# Substitutions in a minibinder directed at a MerR family regulator

The target was a MerR family transcriptional regulator from Nocardiopsis.

Target sequence: MKSSEANDGVRPADGRSGGELTIGELARSFGLATHVLRHWESVGVLVPARRSGGQRRYTDDQRCRVALVLRAQRAGMSLARIREALDAPDQQALRDLLSAHLDELARRMEQLREAMEMLEHSMACRHPNTVECPRARELLENTTAVCTGEAHTGGTGREKGPGPLRGAVSG

Starting minibinder: SEEEENAEDIKATVADMMKDPEIKEKMAANNGKITKEDVIAWLARSFLMTEEDARELFDKNYDDFTKEIDEYLQ

Folding the sequences together gives this model.
Amino acid sequence: MKSSEANDGVRPADGRSGGELTIGELARSFGLATHVLRHWESVGVLVPARRSGGQRRYTDDQRCRVALVLRAQRAGMSLARIREALDAPDQQALRDLLSAHLDELARRMEQLREAMEMLEHSMACRHPNTVECPRARELLENTTAVCTGEAHTGGTGREKGPGPLRGAVSG
Amino acid sequence: SEEEENAEDIKATVADMMKDPEIKEKMAANNGKITKEDVIAWLARSFLMTEEDARELFDKNYDDFTKEIDEYLQ
Repeated sequence: MKSSEANDGVRPADGRSGGELTIGELARSFGLATHVLRHWESVGVLVPARRSGGQRRYTDDQRCRVALVLRAQRAGMSLARIREALDAPDQQALRDLLSAHLDELARRMEQLREAMEMLEHSMACRHPNTVECPRARELLENTTAVCTGEAHTGGTGREKGPGPLRGAVSG
Repeated sequence: SEEEENAEDIKATVADMMKDPEIKEKMAANNGKITKEDVIAWLARSFLMTEEDARELFDKNYDDFTKEIDEYLQ
């Protein structure tokens, strides 16, 4: 089995990022901790270009790979899903995976939109308790109920009860 | 020596975590203690990864993380 190692000995003569980087230099260029990149290698998302002198070496191809992975993570993709995308056997499998992720993002956007509407309504609503407001209830139940306020009594539940609940703390 | 470098990197990461205002607030609310889930959540947001990925990172480096956290809690 032949190894296609090419130690071209490129020096940073002109200070370009085209030279080889160590794992620490690569991590610093992206503001990452080095152990994060070691983890990416362990899960198969990053592979060094070669090893030299016992050190992993990285080129511009790996810098581009790191940038791509960071962008995918900002899109909410797990490393496992990113690895599946990198390992996709064909373009259709890749599109199917990305389409499923787009559907997930669309669902989260709708949930956030609904949350924003509820908060905006609460700021304009004259009810003292948001959960008693029919408009807030409508957003939670996805109905057409209107705000009537006085039909509900939950906001007057000042109670003779005990003090605040103590949280159970466990590690 | 890769193990020593990895441990030093984790030590630095824990030090940064202990400076985070949200972590300080959680510790103050929990008698100076921090839960595994709080650490995982911090890792996820600080390194832009899912909580699943952050949990895997933490579990793979459990001894180094817990050692450094315990040293801060003494």

All structures and outcomes described here were predicted by computation, and none has been tested experimentally.

1. Our model suggested that the binder substitutions Asp9Pro, Met49Phe, Asp53Glu and Lys60Leu together hindered recognition of the target. In the starting design, Asp9 formed a salt bridge with target Arg38, Met49 grazed Val36 and Gln73, Asp53 hydrogen-bonded to the Leu79 backbone, and Lys60 to Ser42. The variant could not be placed reliably. Proline in the first helix and the loss of polar partners were plausible causes, but could not be separated. The starting design remained the current lead.

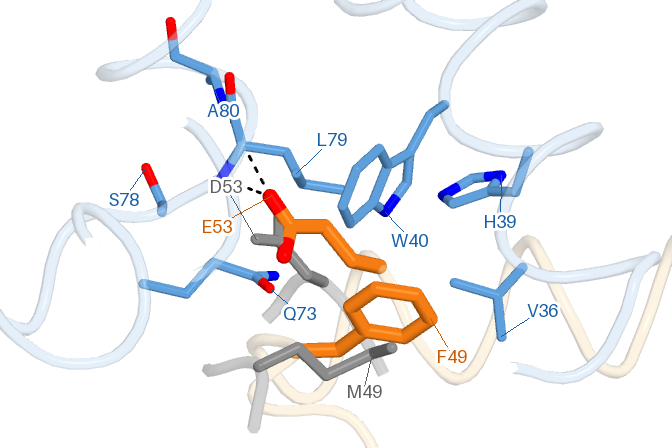
Asp53Glu and Met49Phe near target Val36, Gln73, Ser78 and Leu79, with old side chains gray, new ones orange and target residues blue. Dashes in these pictures mark polar contacts in a single prediction; only those that persist from model to model count as bonds in the text.

2. The predicted verdict on Lys33Glu was essentially unchanged binding. Neither side chain at this binder loop position kept a persistent contact with the target, which probably explained the tolerance of a charge reversal. It was not retained.

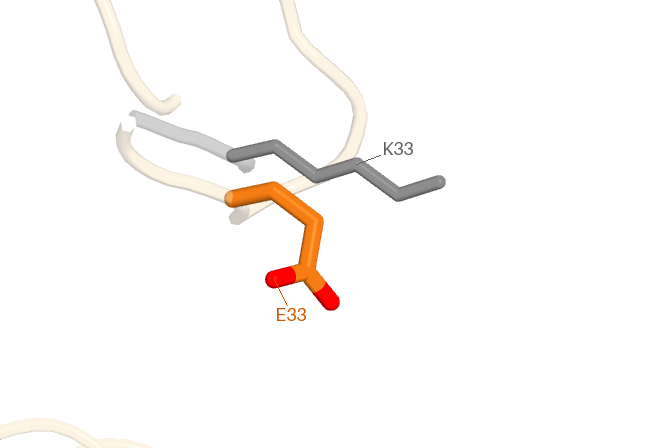
Lys33Glu, with no target residue near enough to draw.

3. Ile10Thr was flagged as lowering predicted affinity and was set aside. Ile10, in the binder's first helix, had rested against target His35, whereas the variant had no dependable binding geometry. The smaller, more polar threonine presumably covered the imidazole ring less well.

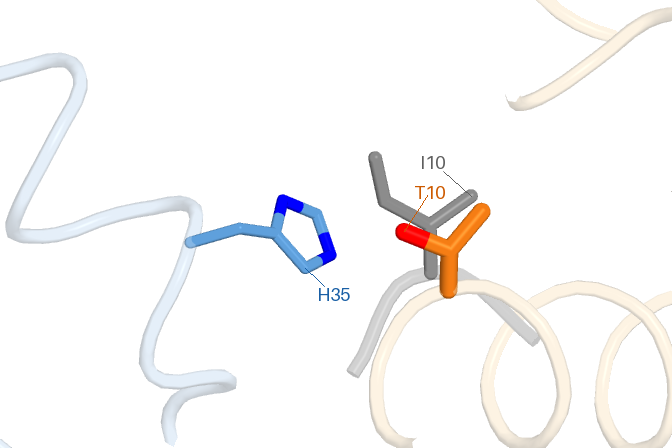
Ile10Thr beside target His35, with the variant overlaid on the earlier pose.

4. Modeling suggested that, upon Leu57Thr, the binder lost affinity. Leu57, in its fourth helix, had packed against target His39, and with threonine the complex became uncertain. This site appeared to need leucine's nonpolar reach, although threonine's lower helix propensity may also have mattered. Leucine was kept.

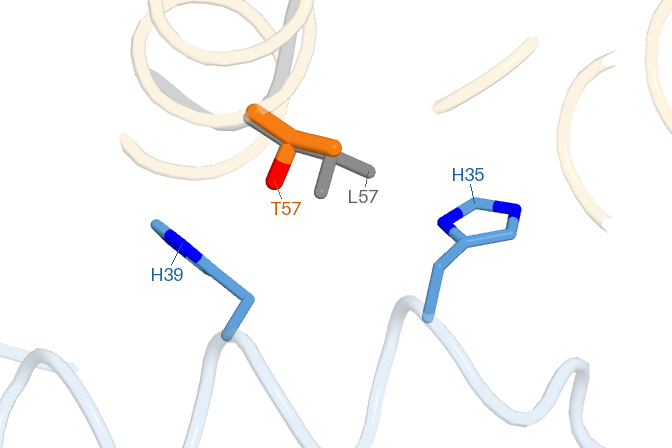
Leu57Thr beside target His35 and His39, with the variant overlaid on the earlier pose.

5. Glu56Ala could be regarded as neutral for predicted binding. Glu56, also in the fourth helix, had lain against target His39, which alanine only brushed. The binder shifted, and its Glu2 gained packing against target Arg38. The glutamate's contact thus seemed dispensable, but the current lead was unchanged.

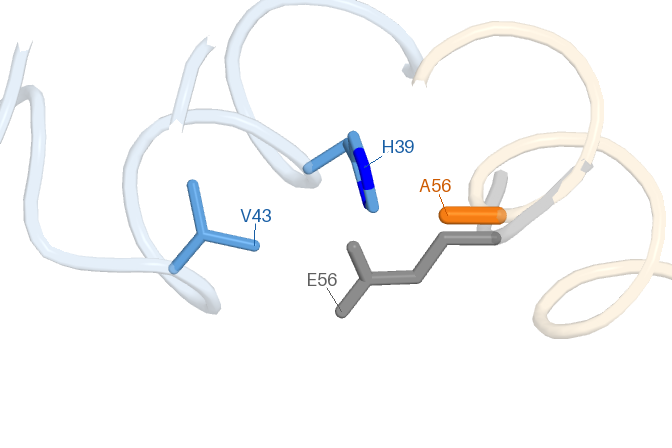
Glu56Ala near target His39 and Val43.

6. The model indicated that Asp53Ile impaired recognition. Binder Asp53, in the fourth helix, had packed against target Ser78 and Leu79 and hydrogen-bonded to the Leu79 backbone. An isoleucine side chain cannot accept a hydrogen bond, which may explain why no convincing complex emerged. Aspartate stayed.

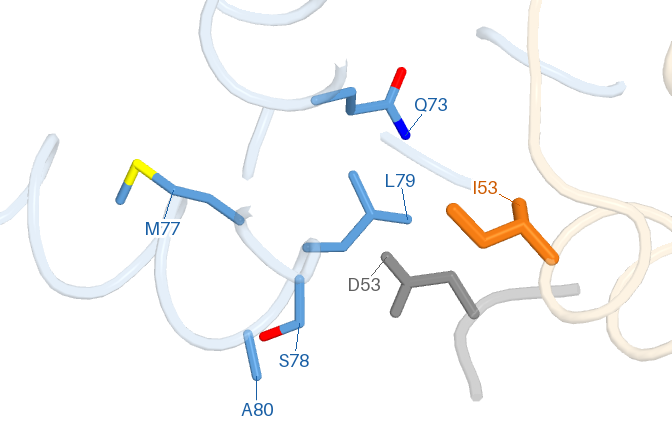
Asp53Ile near target Gln73 and the Met77 to Ala80 segment.

7. For Met49Thr, the computed verdict was reduced binding, and it was discarded. Met49, in a binder loop, had made only glancing contact with target Val36 and Gln73, yet the variant's position on the target was unresolved. Such light contacts did not explain the result; methionine may have supported the loop's shape.

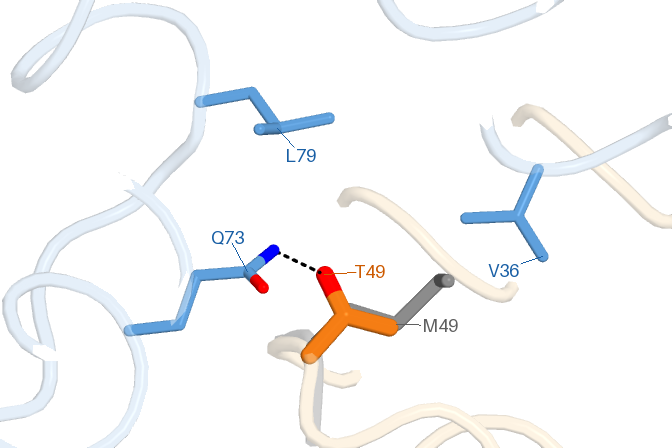
Met49Thr near target Val36, Gln73 and Leu79.

8. With Glu2Leu, predicted affinity went down. Glu2, at the beginning of the binder's first helix, had formed a salt bridge with Arg56 on a target strand. Leucine offered no countercharge, and the variant lacked a trustworthy placement, suggesting that this acid helped anchor the helix. It was left in place.

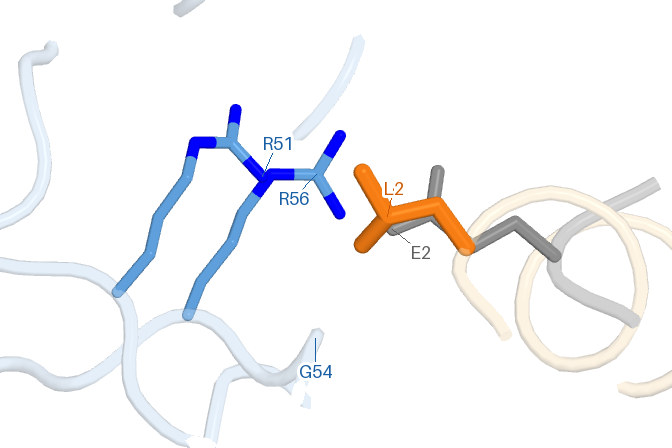
Glu2Leu near target Arg51, Gly54 and Arg56.

9. Upon Glu52Ile, the binder retained about the same modeled affinity. Glu52, in its fourth helix, had only skimmed target Ser78, and isoleucine found no lasting partner. Added hydrophobicity apparently achieved little where it did not engage the target, and the starting design was still the current lead.

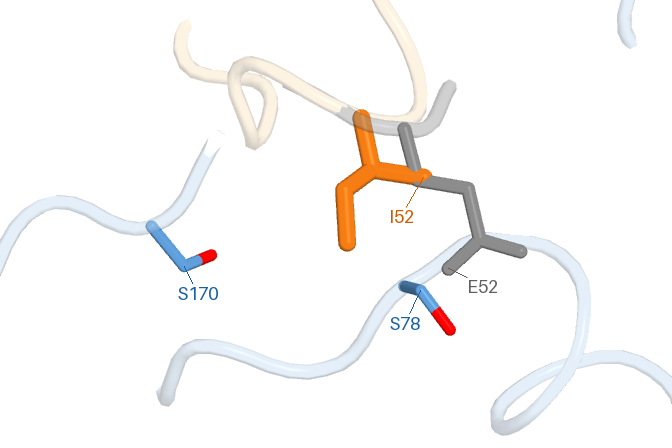
Glu52Ile near target Ser78 and Ser170.

10. Thr50Ile amounted to a large upgrade in predicted binding. In the binder loop before the fourth helix, threonine had packed against target Ser78 alone, whereas isoleucine also reached Gly76. Glycine leaves its backbone exposed, and the larger nonpolar side chain probably covered it well. The pose also moved: binder Glu2 gained packing and a salt bridge with target Arg38, while Asp9 lost its bridge to that arginine and hydrogen-bonded to the Thr34 backbone. This design became the current lead.

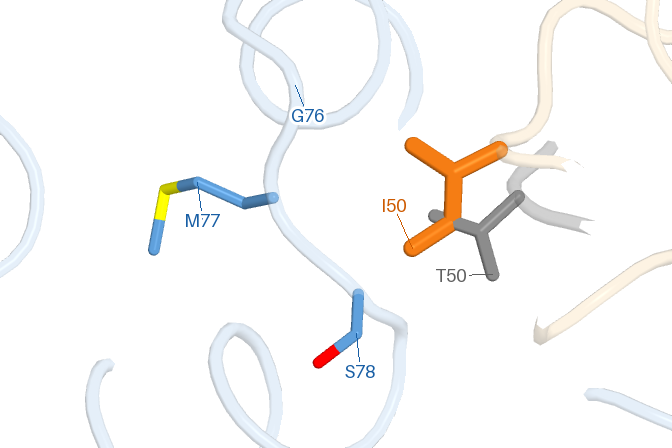
Thr50Ile beside target Gly76, Met77 and Ser78.

11. According to the model, Ile34Thr had little effect on recognition. Ile34, in a binder loop, had touched Val169 near the target's C-terminus, a contact that threonine did not sustain. As the binder shifted, Asp9 traded hydrogen bonds to the backbone of target Thr34 and His35 for a salt bridge with Arg38. The Val169 contact appeared inessential, and the substitution was not adopted.

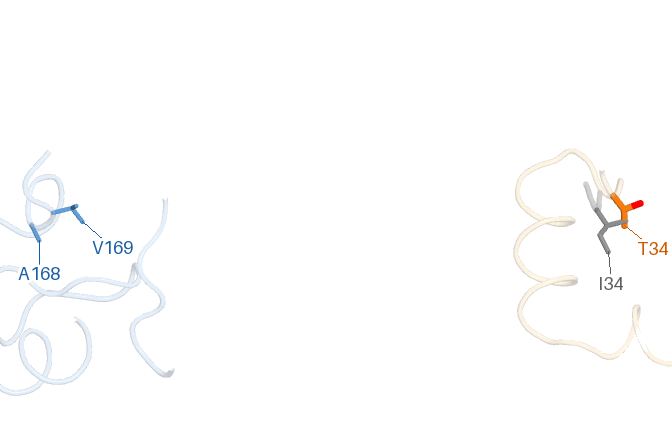
Ile34Thr near target Ala168 and Val169.

12. The predicted verdict on Glu5Phe, Asp9Asn, Asp53Glu and Asp70Gln together was greatly reduced binding. In the current lead, binder Glu5 had paired with target Arg38, Asp9 had hydrogen-bonded to the Thr34 and His35 backbone, Asp53 had done so to that of Leu79, and Asp70 had grazed Gly167 and Ala168. No reliable arrangement was found for the variant, which was dropped. Removing three negative charges and lengthening residue 53 may have disturbed several anchors at once, but no single cause was isolated.

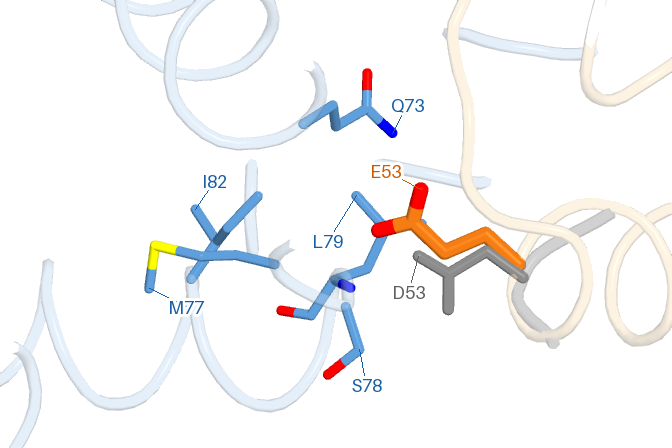
Asp53Glu near target Gln73, Ser78 and Leu79, with the variant overlaid on the earlier pose.

13. Asn6Tyr raised predicted affinity. In the binder's first helix, asparagine had hydrogen-bonded to target Arg38, whereas tyrosine packed against both His35 and Arg38, whose flat groups can suit an aromatic ring. The binder repositioned, and Glu2 and Glu5 lost their salt bridges to Arg38. Glu2 instead contacted target Ile23 and Gln55 and hydrogen-bonded to the Arg56 backbone. The new packing apparently helped offset the lost bridges, and this design took over as the current lead.

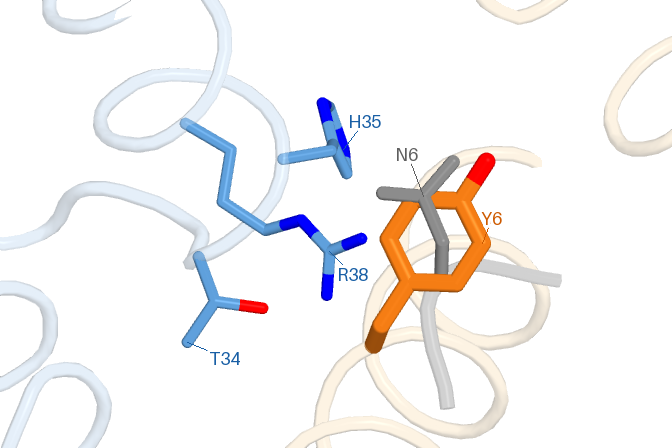
Asn6Tyr beside target Thr34, His35 and Arg38.

14. Modeling suggested that Phe47Leu cost the binder much of its affinity. Phe47, in the third helix, had spanned target Leu32, Ala33, His35 and Val36, but leucine reached only Val36. Binder Thr13 also lost its hydrogen bond to His35. Hydrophobicity alone seemed insufficient for a patch that fitted the broad phenyl ring, and phenylalanine was preserved.

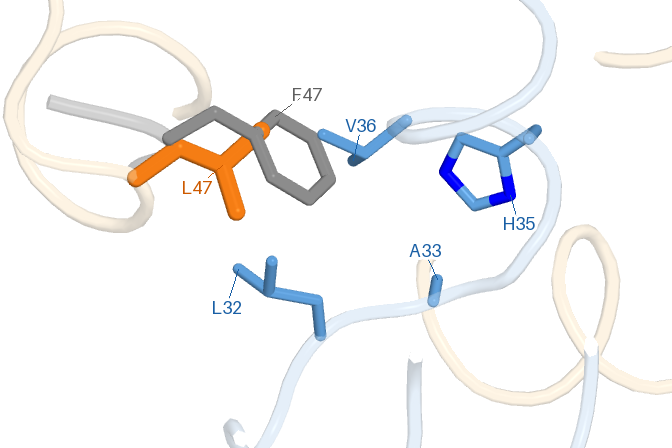
Phe47Leu against target Leu32, Ala33, His35 and Val36.

15. The reversion Ile50Thr represented a downgrade in predicted binding. Threonine in the binder loop kept the contact with target Ser78 but lost Gly76. Since no other contact changed, this supported the inference that covering Gly76 contributed to the benefit in design 10. Isoleucine was carried forward.

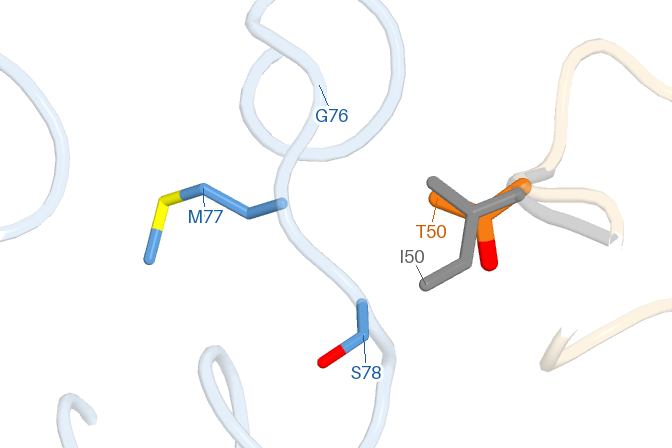
Ile50Thr beside target Gly76, Met77 and Ser78.

16. Our model suggested that Tyr6Asn, Leu48Gly, Phe65Tyr and Asp70Asn jointly enhanced recognition. In the binder's fourth helix, Phe65 had scarcely met target His35, whereas Tyr65 packed against it and formed a hydrogen bond. Asn6 only brushed His35 and Arg38, where tyrosine had packed. Residue 48 stayed in marginal contact with target Gln73 and Arg74, and residue 70 had no regular partner before or after. In the altered pose, binder Glu5 regained its salt bridge with Arg38, Asp9 hydrogen-bonded to the His35 backbone, and Glu2 exchanged the contacts acquired in design 13 for packing against Arg38. Tyr65 was a plausible contributor, but was never tested alone. All four substitutions entered the current lead.

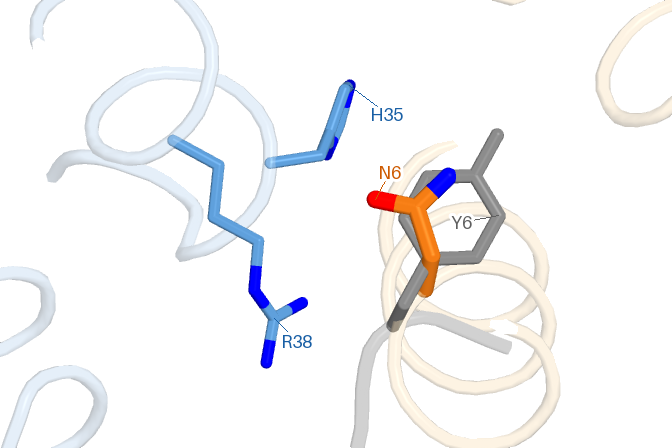
Tyr6Asn beside target His35 and Arg38, with the previous binder overlaid on the new pose.

17. The computed verdict on Asp9Asn, Glu37Ile, Phe58Met and Asn61Phe was reduced binding. Binder Asp9 had hydrogen-bonded to the backbone and side chains of target Thr34 and His35, which asparagine only grazed. Residues 37 and 58 remained without consistent target contacts. Phe61 packed against His35 more closely than asparagine had, as did Asn6, while Thr13 and Leu57 lost their packing there. Binder Glu2 gained a salt bridge to target Arg38, and Lys60 met His39. The lost Asp9 bonds, or competition for His35, may have outweighed these gains, although the effects were not separable. The set was not kept.

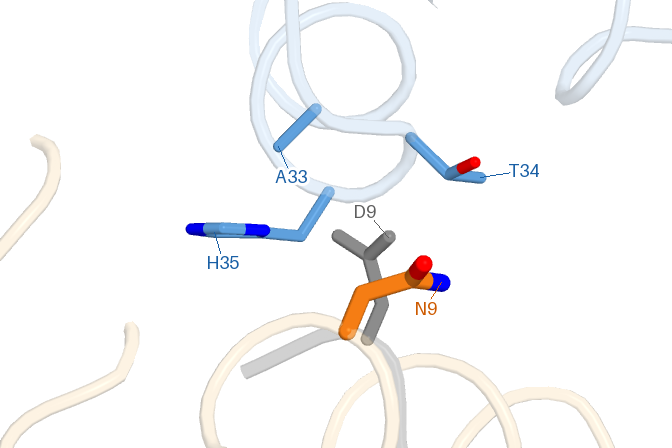
Asp9Asn beside target Ala33, Thr34 and His35.

18. Phe47Tyr, Asp53Phe, Leu57Gln and Thr66Asp together sent predicted affinity sharply down, leaving the current lead in place. Binder Phe47 had covered target Leu32, Ala33 and Val36, Asp53 had bonded to the Leu79 backbone, and Leu57 had packed against His35, Val36 and His39; Thr66 had no stable contact. The variant could not be positioned with any certainty. It added polarity at two packing sites and removed it from a hydrogen-bonding site, any of which could have been responsible.

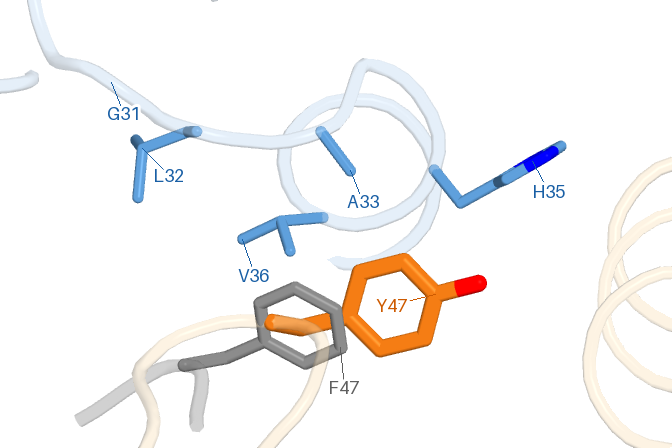
Phe47Tyr near target Gly31, Leu32, Ala33, His35 and Val36.

Design 16 was the best overall, with a confidently modeled interface and far better predicted binding than the starting design. It carried Leu48Gly, Thr50Ile, Phe65Tyr and Asp70Asn, with residue 6 restored to asparagine.

Final sequence: SEEEENAEDIKATVADMMKDPEIKEKMAANNGKITKEDVIAWLARSFGMIEEDARELFDKNYDDYTKEINEYLQ

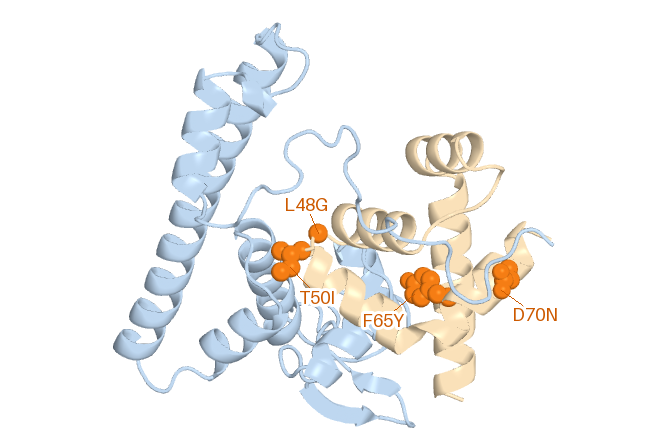
The final complex, with the target pale blue, the binder pale orange and side chains differing from the start shown as orange spheres.

Overall, the predictions favored closely fitting nonpolar side chains at four binder positions: Phe47 over target Leu32, Ala33 and Val36; Ile50 over Gly76 and Ser78; Leu57 against His35, Val36 and His39; and Ile10 against His35. That histidine was also met by binder Thr13 and Tyr65. Tyrosine at binder position 6 helped in one background but was not required.

Around this packing, the predictions favored acids at binder positions 2 and 5, facing target Arg56 and Arg38, and aspartates at 9 and 53, bonding to the Thr34–His35 region and the Leu79 backbone. Binder Lys60 added a hydrogen bond to target Ser42. The evidence for positions 5, 9 and 60 came only from combined substitutions. The changes to avoid, on these predictions, were shrinking the packing residues or making them polar, replacing the acidic anchors, and exchanging Met49 for threonine. The substitutions tried at binder positions 33, 34, 52 and 56 made little difference.